Side-chain substitutions in a minibinder against an Actinomycetota nucleotidyltransferase

The target was a nucleotidyltransferase from Actinomycetota, possibly one domain of a larger protein. Its site comprised largely nonpolar helical surfaces, around target L45–L55 and I92–D107, and loops spanning target S68–D89. All structures and binding outcomes described here came from computation rather than experiment.

Target sequence: MSSHALERRDAARLTHIVGACERIEHYCSTGRSSLDDHRTYDAVLHCLTVIGEALGALSDDAYARLGSVPANIPKAQRNLIVHEYWRVDPEIIWATVERAIPALRVDATAALGT

Starting binder sequence: SKKEKKIKKSFKKMSKQLDKRKDKLLAILKKVKKTKTISPKTEAKVDELSEQLYEVADENEDKLPPLTMINTRANILALLLYIAYEINEAVNN

Structure prediction before any mutation:
Amino acid sequence: MSSHALERRDAARLTHIVGACERIEHYCSTGRSSLDDHRTYDAVLHCLTVIGEALGALSDDAYARLGSVPANIPKAQRNLIVHEYWRVDPEIIWATVERAIPALRVDATAALGT
Amino acid sequence: SKKEKKIKKSFKKMSKQLDKRKDKLLAILKKVKKTKTISPKTEAKVDELSEQLYEVADENEDKLPPLTMINTRANILALLLYIAYEINEAVNN
Repeated sequence: MSSHALERRDAARLTHIVGACERIEHYCSTGRSSLDDHRTYDAVLHCLTVIGEALGALSDDAYARLGSVPANIPKAQRNLIVHEYWRVDPEIIWATVERAIPALRVDATAALGT
Repeated sequence: SKKEKKIKKSFKKMSKQLDKRKDKLLAILKKVKKTKTISPKTEAKVDELSEQLYEVADENEDKLPPLTMINTRANILALLLYIAYEINEAVNN
């Protein structure tokens, strides 16, 4: 919509997405076995929380610039004490980390105009 | 305790609801990867299932501990990013 520039809030959210993707890629840089480490696994989940909150906060225009994301992401919340939670197969997490996260980083970087 | 038992029961029910939608999404992905195509009807079904995952989480937000729900939503996002990426790759590559 606004061709001139992203809203400032959208640019901040996209920057957070890029940073969270970079952290996930770094945490898992040694390969699939990274996710066997419980601390690394939890760090990846926290980064996914950051990504989800940022995606949910984007304007429709900014979200539309992202090519390989779900059609809609509902608004999210946060807060923080570790408990039992619904988990997908770790192989799905790994596929997301290995393939979808780098694609998201590229798309978010492109949406920023860099 | 009675509160812990109620939380455990709510968690099990939510998990079954989430598993059901996940299994359908993975079945759709399997077919799309085989055919390399996705019809508008199937695209709409993927969108519907994705929305339903978050609706299930929303319905349980007040019944389960906050961190349970935060980490559950992180897993939902991981699944949906995976599904979206893999569909795009299968259809466009």

The 93-residue binder initially engaged the site mainly through its third helix, while its first helix lay against target W86. Each design was made from, and compared with, the best design at that point, termed the template.

1. Introduced into the binder, A74K and A84K severely compromised predicted affinity, and no reliable complex was obtained. In the third helix, A74 had rested against target L45, and A84 against target V69 and P70. Long, charged side chains probably suited these nonpolar surfaces poorly, although either lysine could have been responsible. The starting binder remained the template.

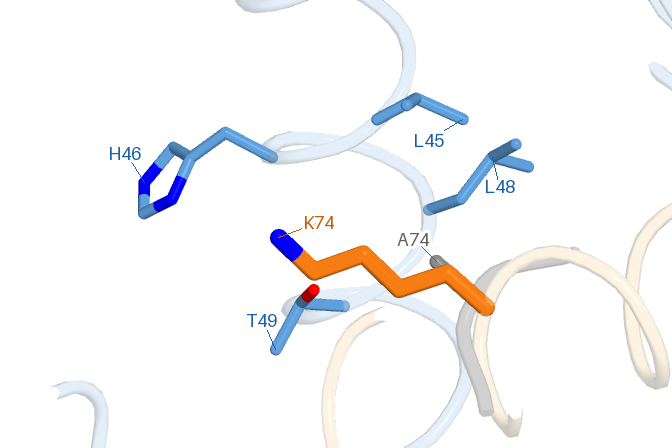
Close-up of A74K near target L45, H46, L48 and T49, with the old side chain gray, the new one orange and target residues blue. The close-ups each come from a single predicted structure, whose polar contacts are dashed; the discussion ignores those that don't recur across predictions.

2. Carrying F11L, D47Q and L67G, the binder was predicted to bind better than the template. In the first helix, L11 kept contact with target E84 and Y85 but not W86. In the second, neutral Q47 settled against target A71, which aspartate had only grazed. G67 gave up most of leucine's contact with target L80–V82, and binder N71 gained a hydrogen bond to the target V82 backbone, perhaps because the loop had more room. All three substitutions were carried forward.

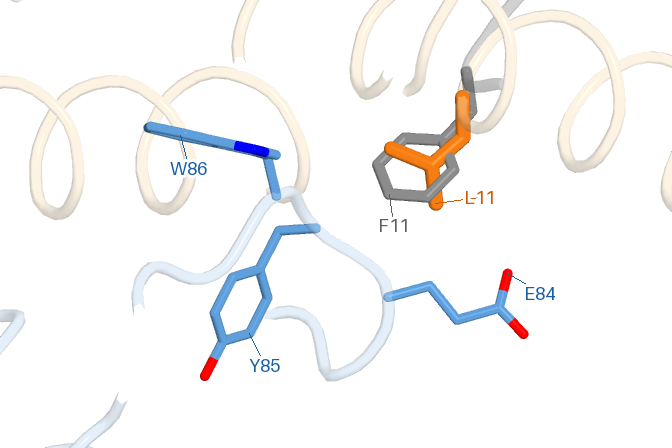
Close-up of F11L with target E84, Y85 and W86.

3. The G67K and N75L variant was modelled as binding on par with the template. K67, like glycine, only brushed the target. In the third helix, L75 exchanged asparagine's hydrogen bonds to the target W86 and V88 backbone for nonpolar contacts extending to target L45 and I93. This added burial may have offset the lost bonds and the contacts shed by binder N71, L77 and L79. The template was unchanged.

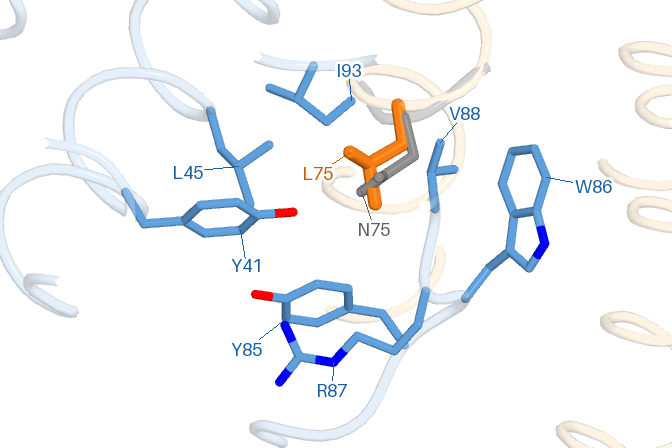
Close-up of N75L with target Y41, L45, Y85–V88 and I93.

4. I70T, I76V and Y85F, all in the third helix, made no appreciable difference to predicted binding. T70 replaced contacts with target R78 and N79 by a hydrogen bond to the target Q77 backbone, and V76 still touched target W86. F85 retained target R99, A100 and A103 and added S68, suggesting that the ring mattered more than the hydroxyl in this pose. None was adopted.

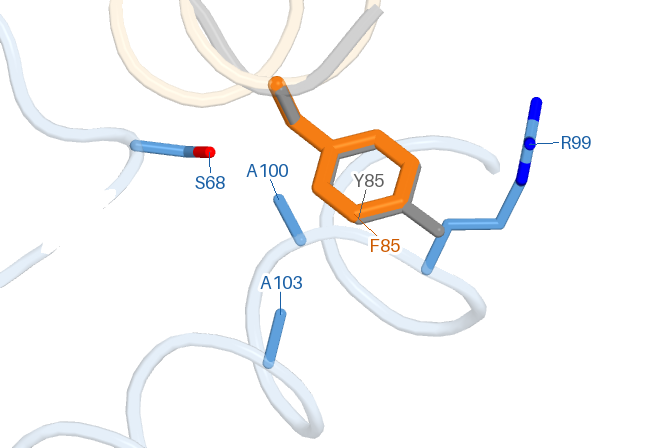
Close-up of Y85F with target S68, R99, A100 and A103.

5. L18Y and L77F yielded a binder predicted to be tighter than the template, in a shifted pose. F77 extended leucine's contacts with target L48 and I51 to G52, L55 and I73, plausibly filling a hydrophobic pocket more completely. In the first helix, Y18 left target W86 for V88 and D89, hydrogen-bonding to the latter. Target D89 also gained a salt bridge from binder K22 and a backbone hydrogen bond from binder N75, while binder D19 lost its bond to target W86. Both substitutions entered the template.

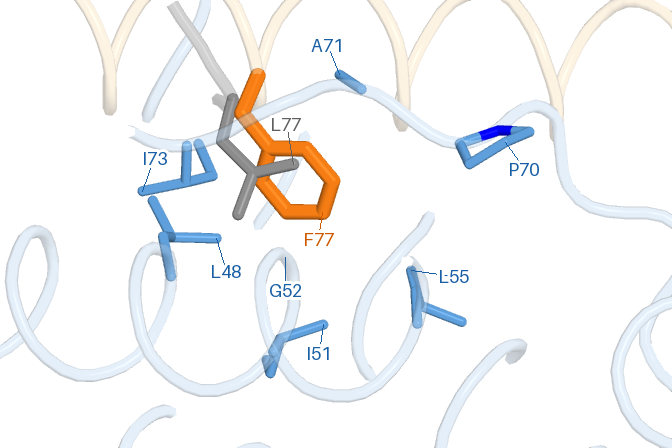
Close-up of L77F with target L48, I51, G52, L55 and I73.

6. With K22F and A78D, predicted affinity fell sharply and no credible pose emerged. Phenylalanine could not reproduce the salt bridge from binder K22 to target D89. A78 had sat against target T96, hydrogen-bonding through its own backbone, and aspartate probably forced a charge into a close, largely nonpolar space. Either change might have sufficed, and both were discarded.

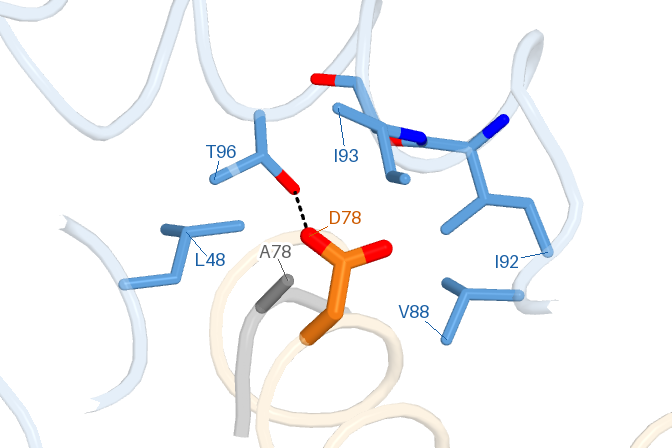
Close-up of A78D with target L48, V88, I92, I93 and T96.

7. Carrying Y54F, E61A and P65R, the binder was predicted to bind far worse than the template. Without its hydroxyl, second-helix residue 54 lost a hydrogen bond to the target N72 backbone and touched target P74 instead. E61 had only skimmed target Q77, and neither A61 nor loop residue 65 made lasting contact. Binder Y18 and K22 also lost contacts with target D89 and I92, respectively, so the cost may have been distributed. The template was retained.

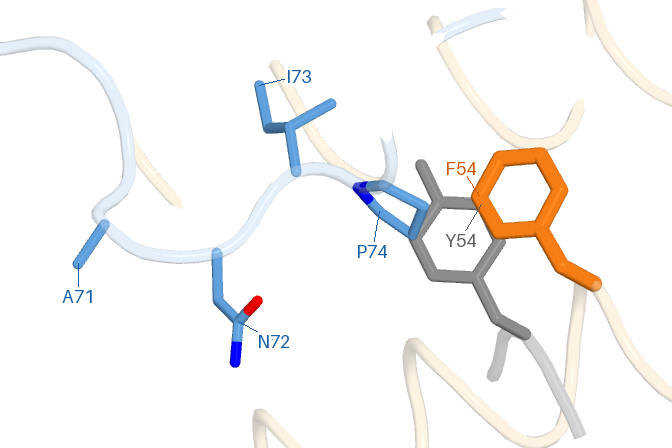
Close-up of Y54F with target A71, N72, I73 and P74.

8. The I70A, Y82F and A84S variant was modelled as a stronger binder. Along the third helix, A70 relinquished contact with target Q77 and only grazed target N79–I81. F82 kept tyrosine's contacts with target A95, T96 and R99, suggesting that the ring sufficed. S84, still small, reached target P70. These modest changes did not clearly explain the gain, and the set became the template.

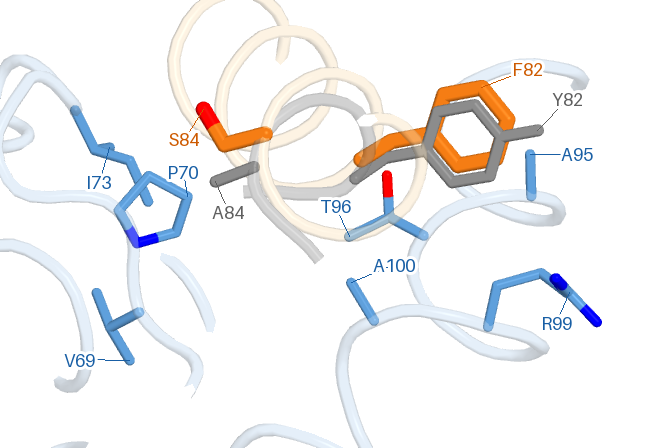
Close-up of Y82F and A84S with target V69, P70, A95, T96 and R99.

9. A74T and L80I produced a gain in predicted binding. T74 kept alanine's contact with target L45 and added L48, while I80 met target P70, where leucine had lacked a persistent partner. Both β-branched side chains may have closed small gaps beside the third helix, outweighing a lost hydrogen bond between binder T68 and target E84. Both were carried forward.

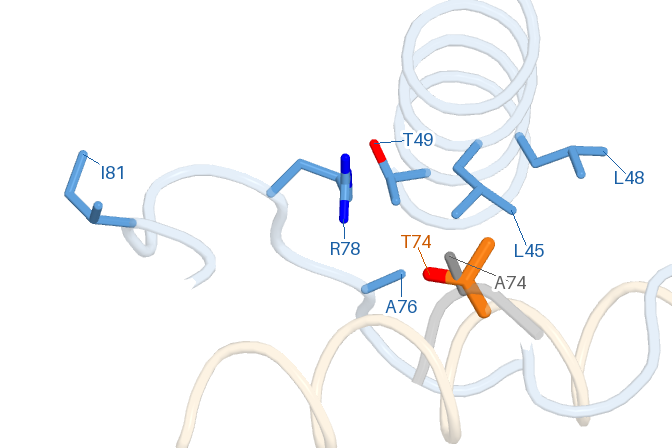
Close-up of A74T with target L45, L48 and T49.

10. Restoring two starting residues, L11F and Y18L gave a far looser predicted binder than the template. F11 spread from target W86 onto E84 and Y85, while L18 returned to target W86 and could not hydrogen-bond to D89. The pose shifted, and binder K22 lost its salt bridge to target D89 and its contact with I92. Renewed contacts around target W86 apparently compensated poorly. Neither reversion was kept.

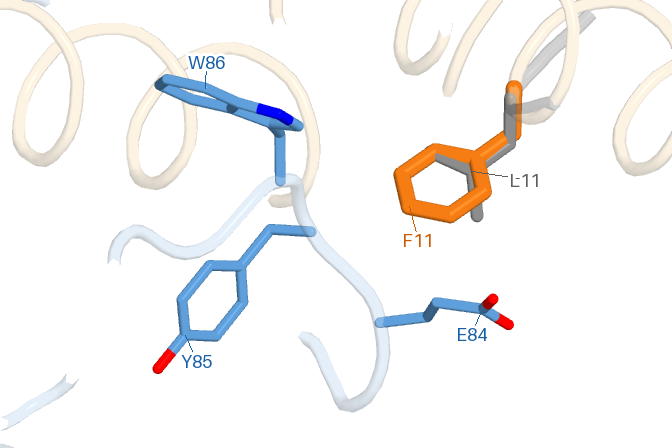
Close-up of L11F with target E84, Y85 and W86, the old binder laid onto the new pose.

11. Introduced together, G67W, N75Y and N88G greatly reduced predicted affinity. W67 reached target H83 and E84. Y75 hydrogen-bonded to target Y41 and the W86 and V88 backbone, in place of asparagine's bond to the D89 backbone. G88 lost the hydrogen bond to target S68, and binder K33 approached the like-charged target R99. These costs, and possibly glycine's weakening of the helix, seemed to outweigh the new aromatic contacts. The template stood.

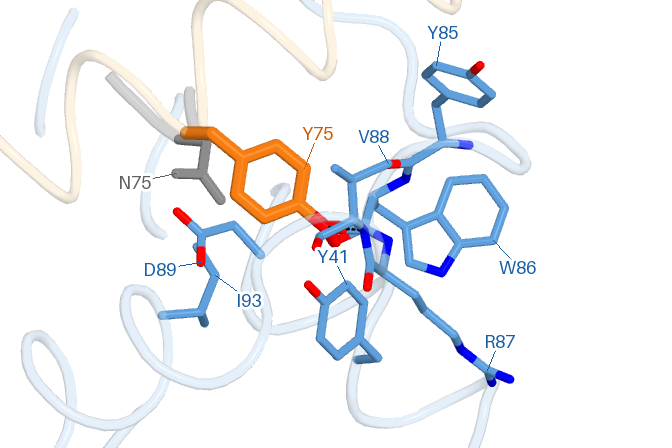
Close-up of N75Y with target Y41, Y85–D89 and I93.

12. Carrying A70L, N75Q and N88Y, the binder was expected to bind far worse than the template. L70 gained contact with target N79–I81. The longer Q75 bonded to the backbone of target W86 rather than D89, and Y88 lay against target G67 and S68 without asparagine's hydrogen bond. Binder Y18 also left target D89 for W86, suggesting that the network around D89 had been disrupted. The design was set aside.

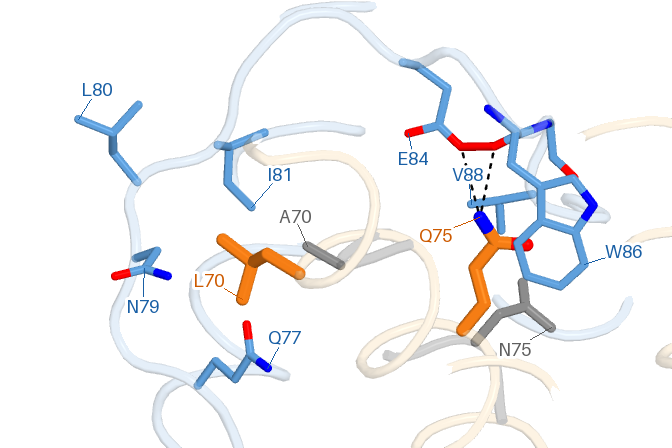
Close-up of N75Q and A70L with target Q77, N79–I81 and W86–V88.

13. Computed binding of the Q47Y and Y85T variant was much weaker than that of the template. Y47 touched target N72, as glutamine had. Binder Y85 had spanned target S68, V69, A100, A103, L104 and D107, hydrogen-bonding to the last, whereas T85 reached only A100. Loss of the ring was the likelier cause, consistent with the earlier tolerance of phenylalanine. Neither substitution was adopted.

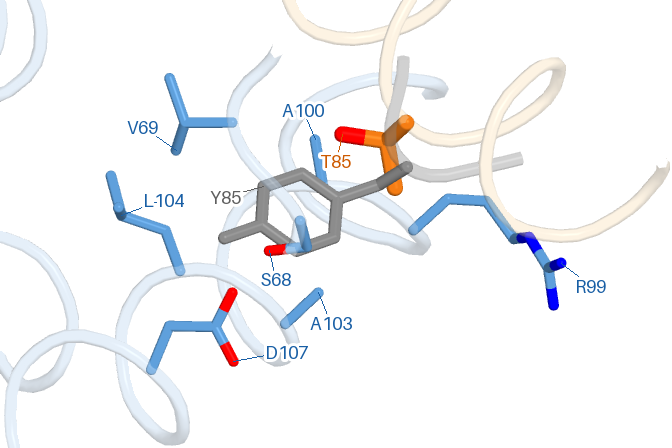
Close-up of Y85T with target S68, V69, A100, A103, L104 and D107.

14. K22N, T68V and L81I caused a large loss in predicted binding, leaving no dependable model of the complex. Asparagine lacked the charge and reach with which K22 had engaged target D89 and I92. In the third helix, T68 had touched target W86 and L81 target A100, and the replacements altered polarity and branching, respectively. Their separate effects were unresolved, and the template was kept.

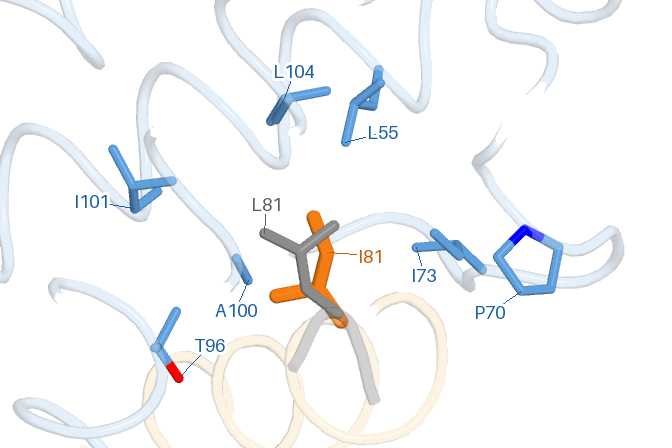
Close-up of L81I with target L55, P70, T96, A100 and L104.

15. L11Y and E89Y gave a far looser modelled binder than the template. Y11 added target R87 to leucine's contact with W86, and Y89 lay against target R99, which glutamate had scarcely reached. However, binder Y18 lost target D89 and binder K22 lost target I92. A bulkier residue 11 may have displaced the first helix, although this was not tested alone. Both were discarded.

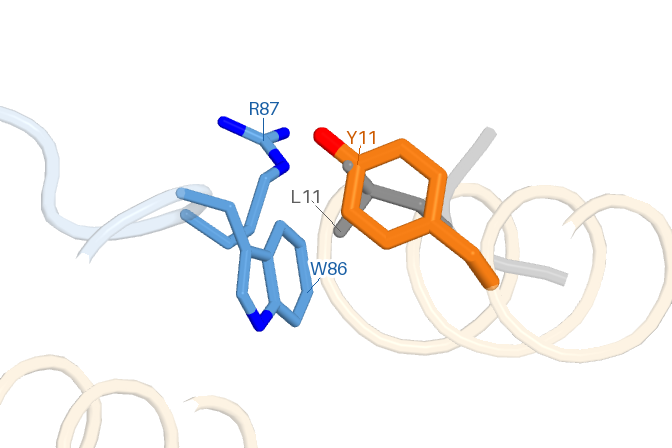
Close-up of L11Y with target W86 and R87.

16. With the reversions G67L and T74A, predicted affinity was greatly diminished. L67 only brushed target L80, and A74 kept target L45 but lost L48. The result agreed with a benefit from threonine at 74, but so small a change in contacts did not fully explain its size. The template was unchanged.

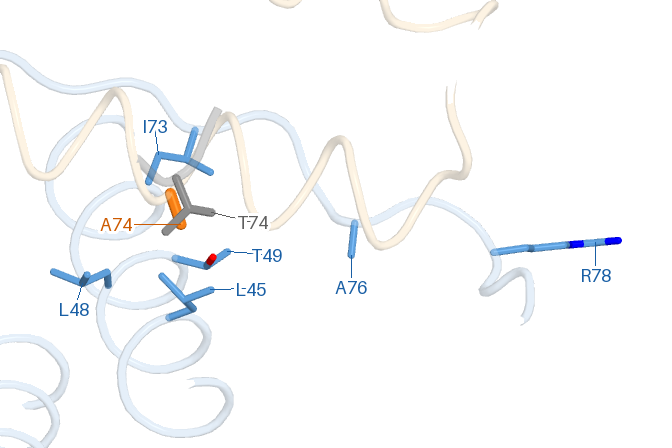
Close-up of T74A with target L45, L48 and T49.

17. Carrying P66L and L79I, the binder was predicted to bind far worse than the template. Neither proline nor leucine at 66 engaged the target consistently, and I79 touched target I92 as leucine had. Binder N75 lost its hydrogen bond to the target D89 backbone, perhaps through a subtle change in the third helix, but the contacts otherwise offered little explanation. Neither was retained.

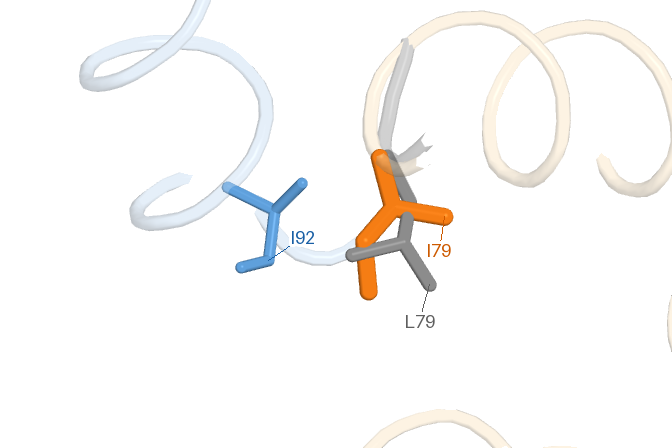
Close-up of L79I with target I92.

Design 9 was the best overall, with a confidently modelled interface and far better predicted binding than the starting binder. It carried F11L, L18Y, D47Q, L67G, I70A, A74T, L77F, L80I, Y82F and A84S.

Final binder sequence: SKKEKKIKKSLKKMSKQYDKRKDKLLAILKKVKKTKTISPKTEAKVQELSEQLYEVADENEDKLPPGTMANTRTNIFALILFISYEINEAVNN

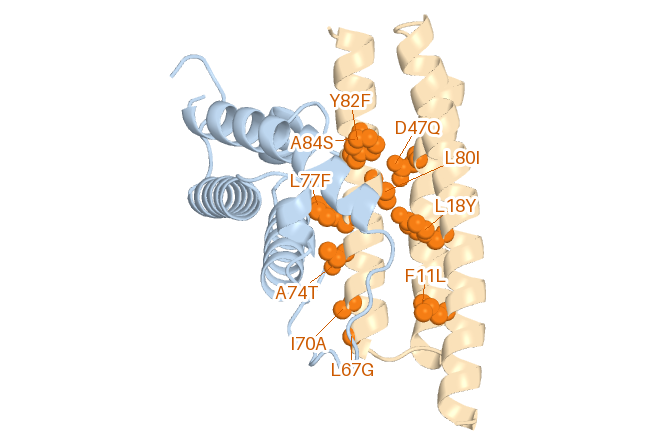
The final complex, with the target pale blue, the binder pale orange and side chains differing from the start shown as orange spheres.

Although no substitution was tested alone, the predictions favored a third helix fitted closely to the target's nonpolar surface. Aromatic rings suited binder position 77 in the target L48–L55 pocket, 82 against target A95–R99, and 85 across target A100–D107. Compact, uncharged residues suited binder positions 74 (threonine, against target L45 and L48), 78 (alanine, against target T96) and 84 (serine, against target P70), with aliphatic residues at 79–81.

The favored polar contacts centered on target D89, engaged by binder Y18, K22 and N75, and included binder E86 with target R99 and binder N88 with target S68. The predictions argued against charge at binder positions 74, 78 and 84, aromatic residues at 11, a small residue at 85 and replacement of K22. Added contacts elsewhere did not rescue predicted binding when the first helix lost its hold on target D89 and I92.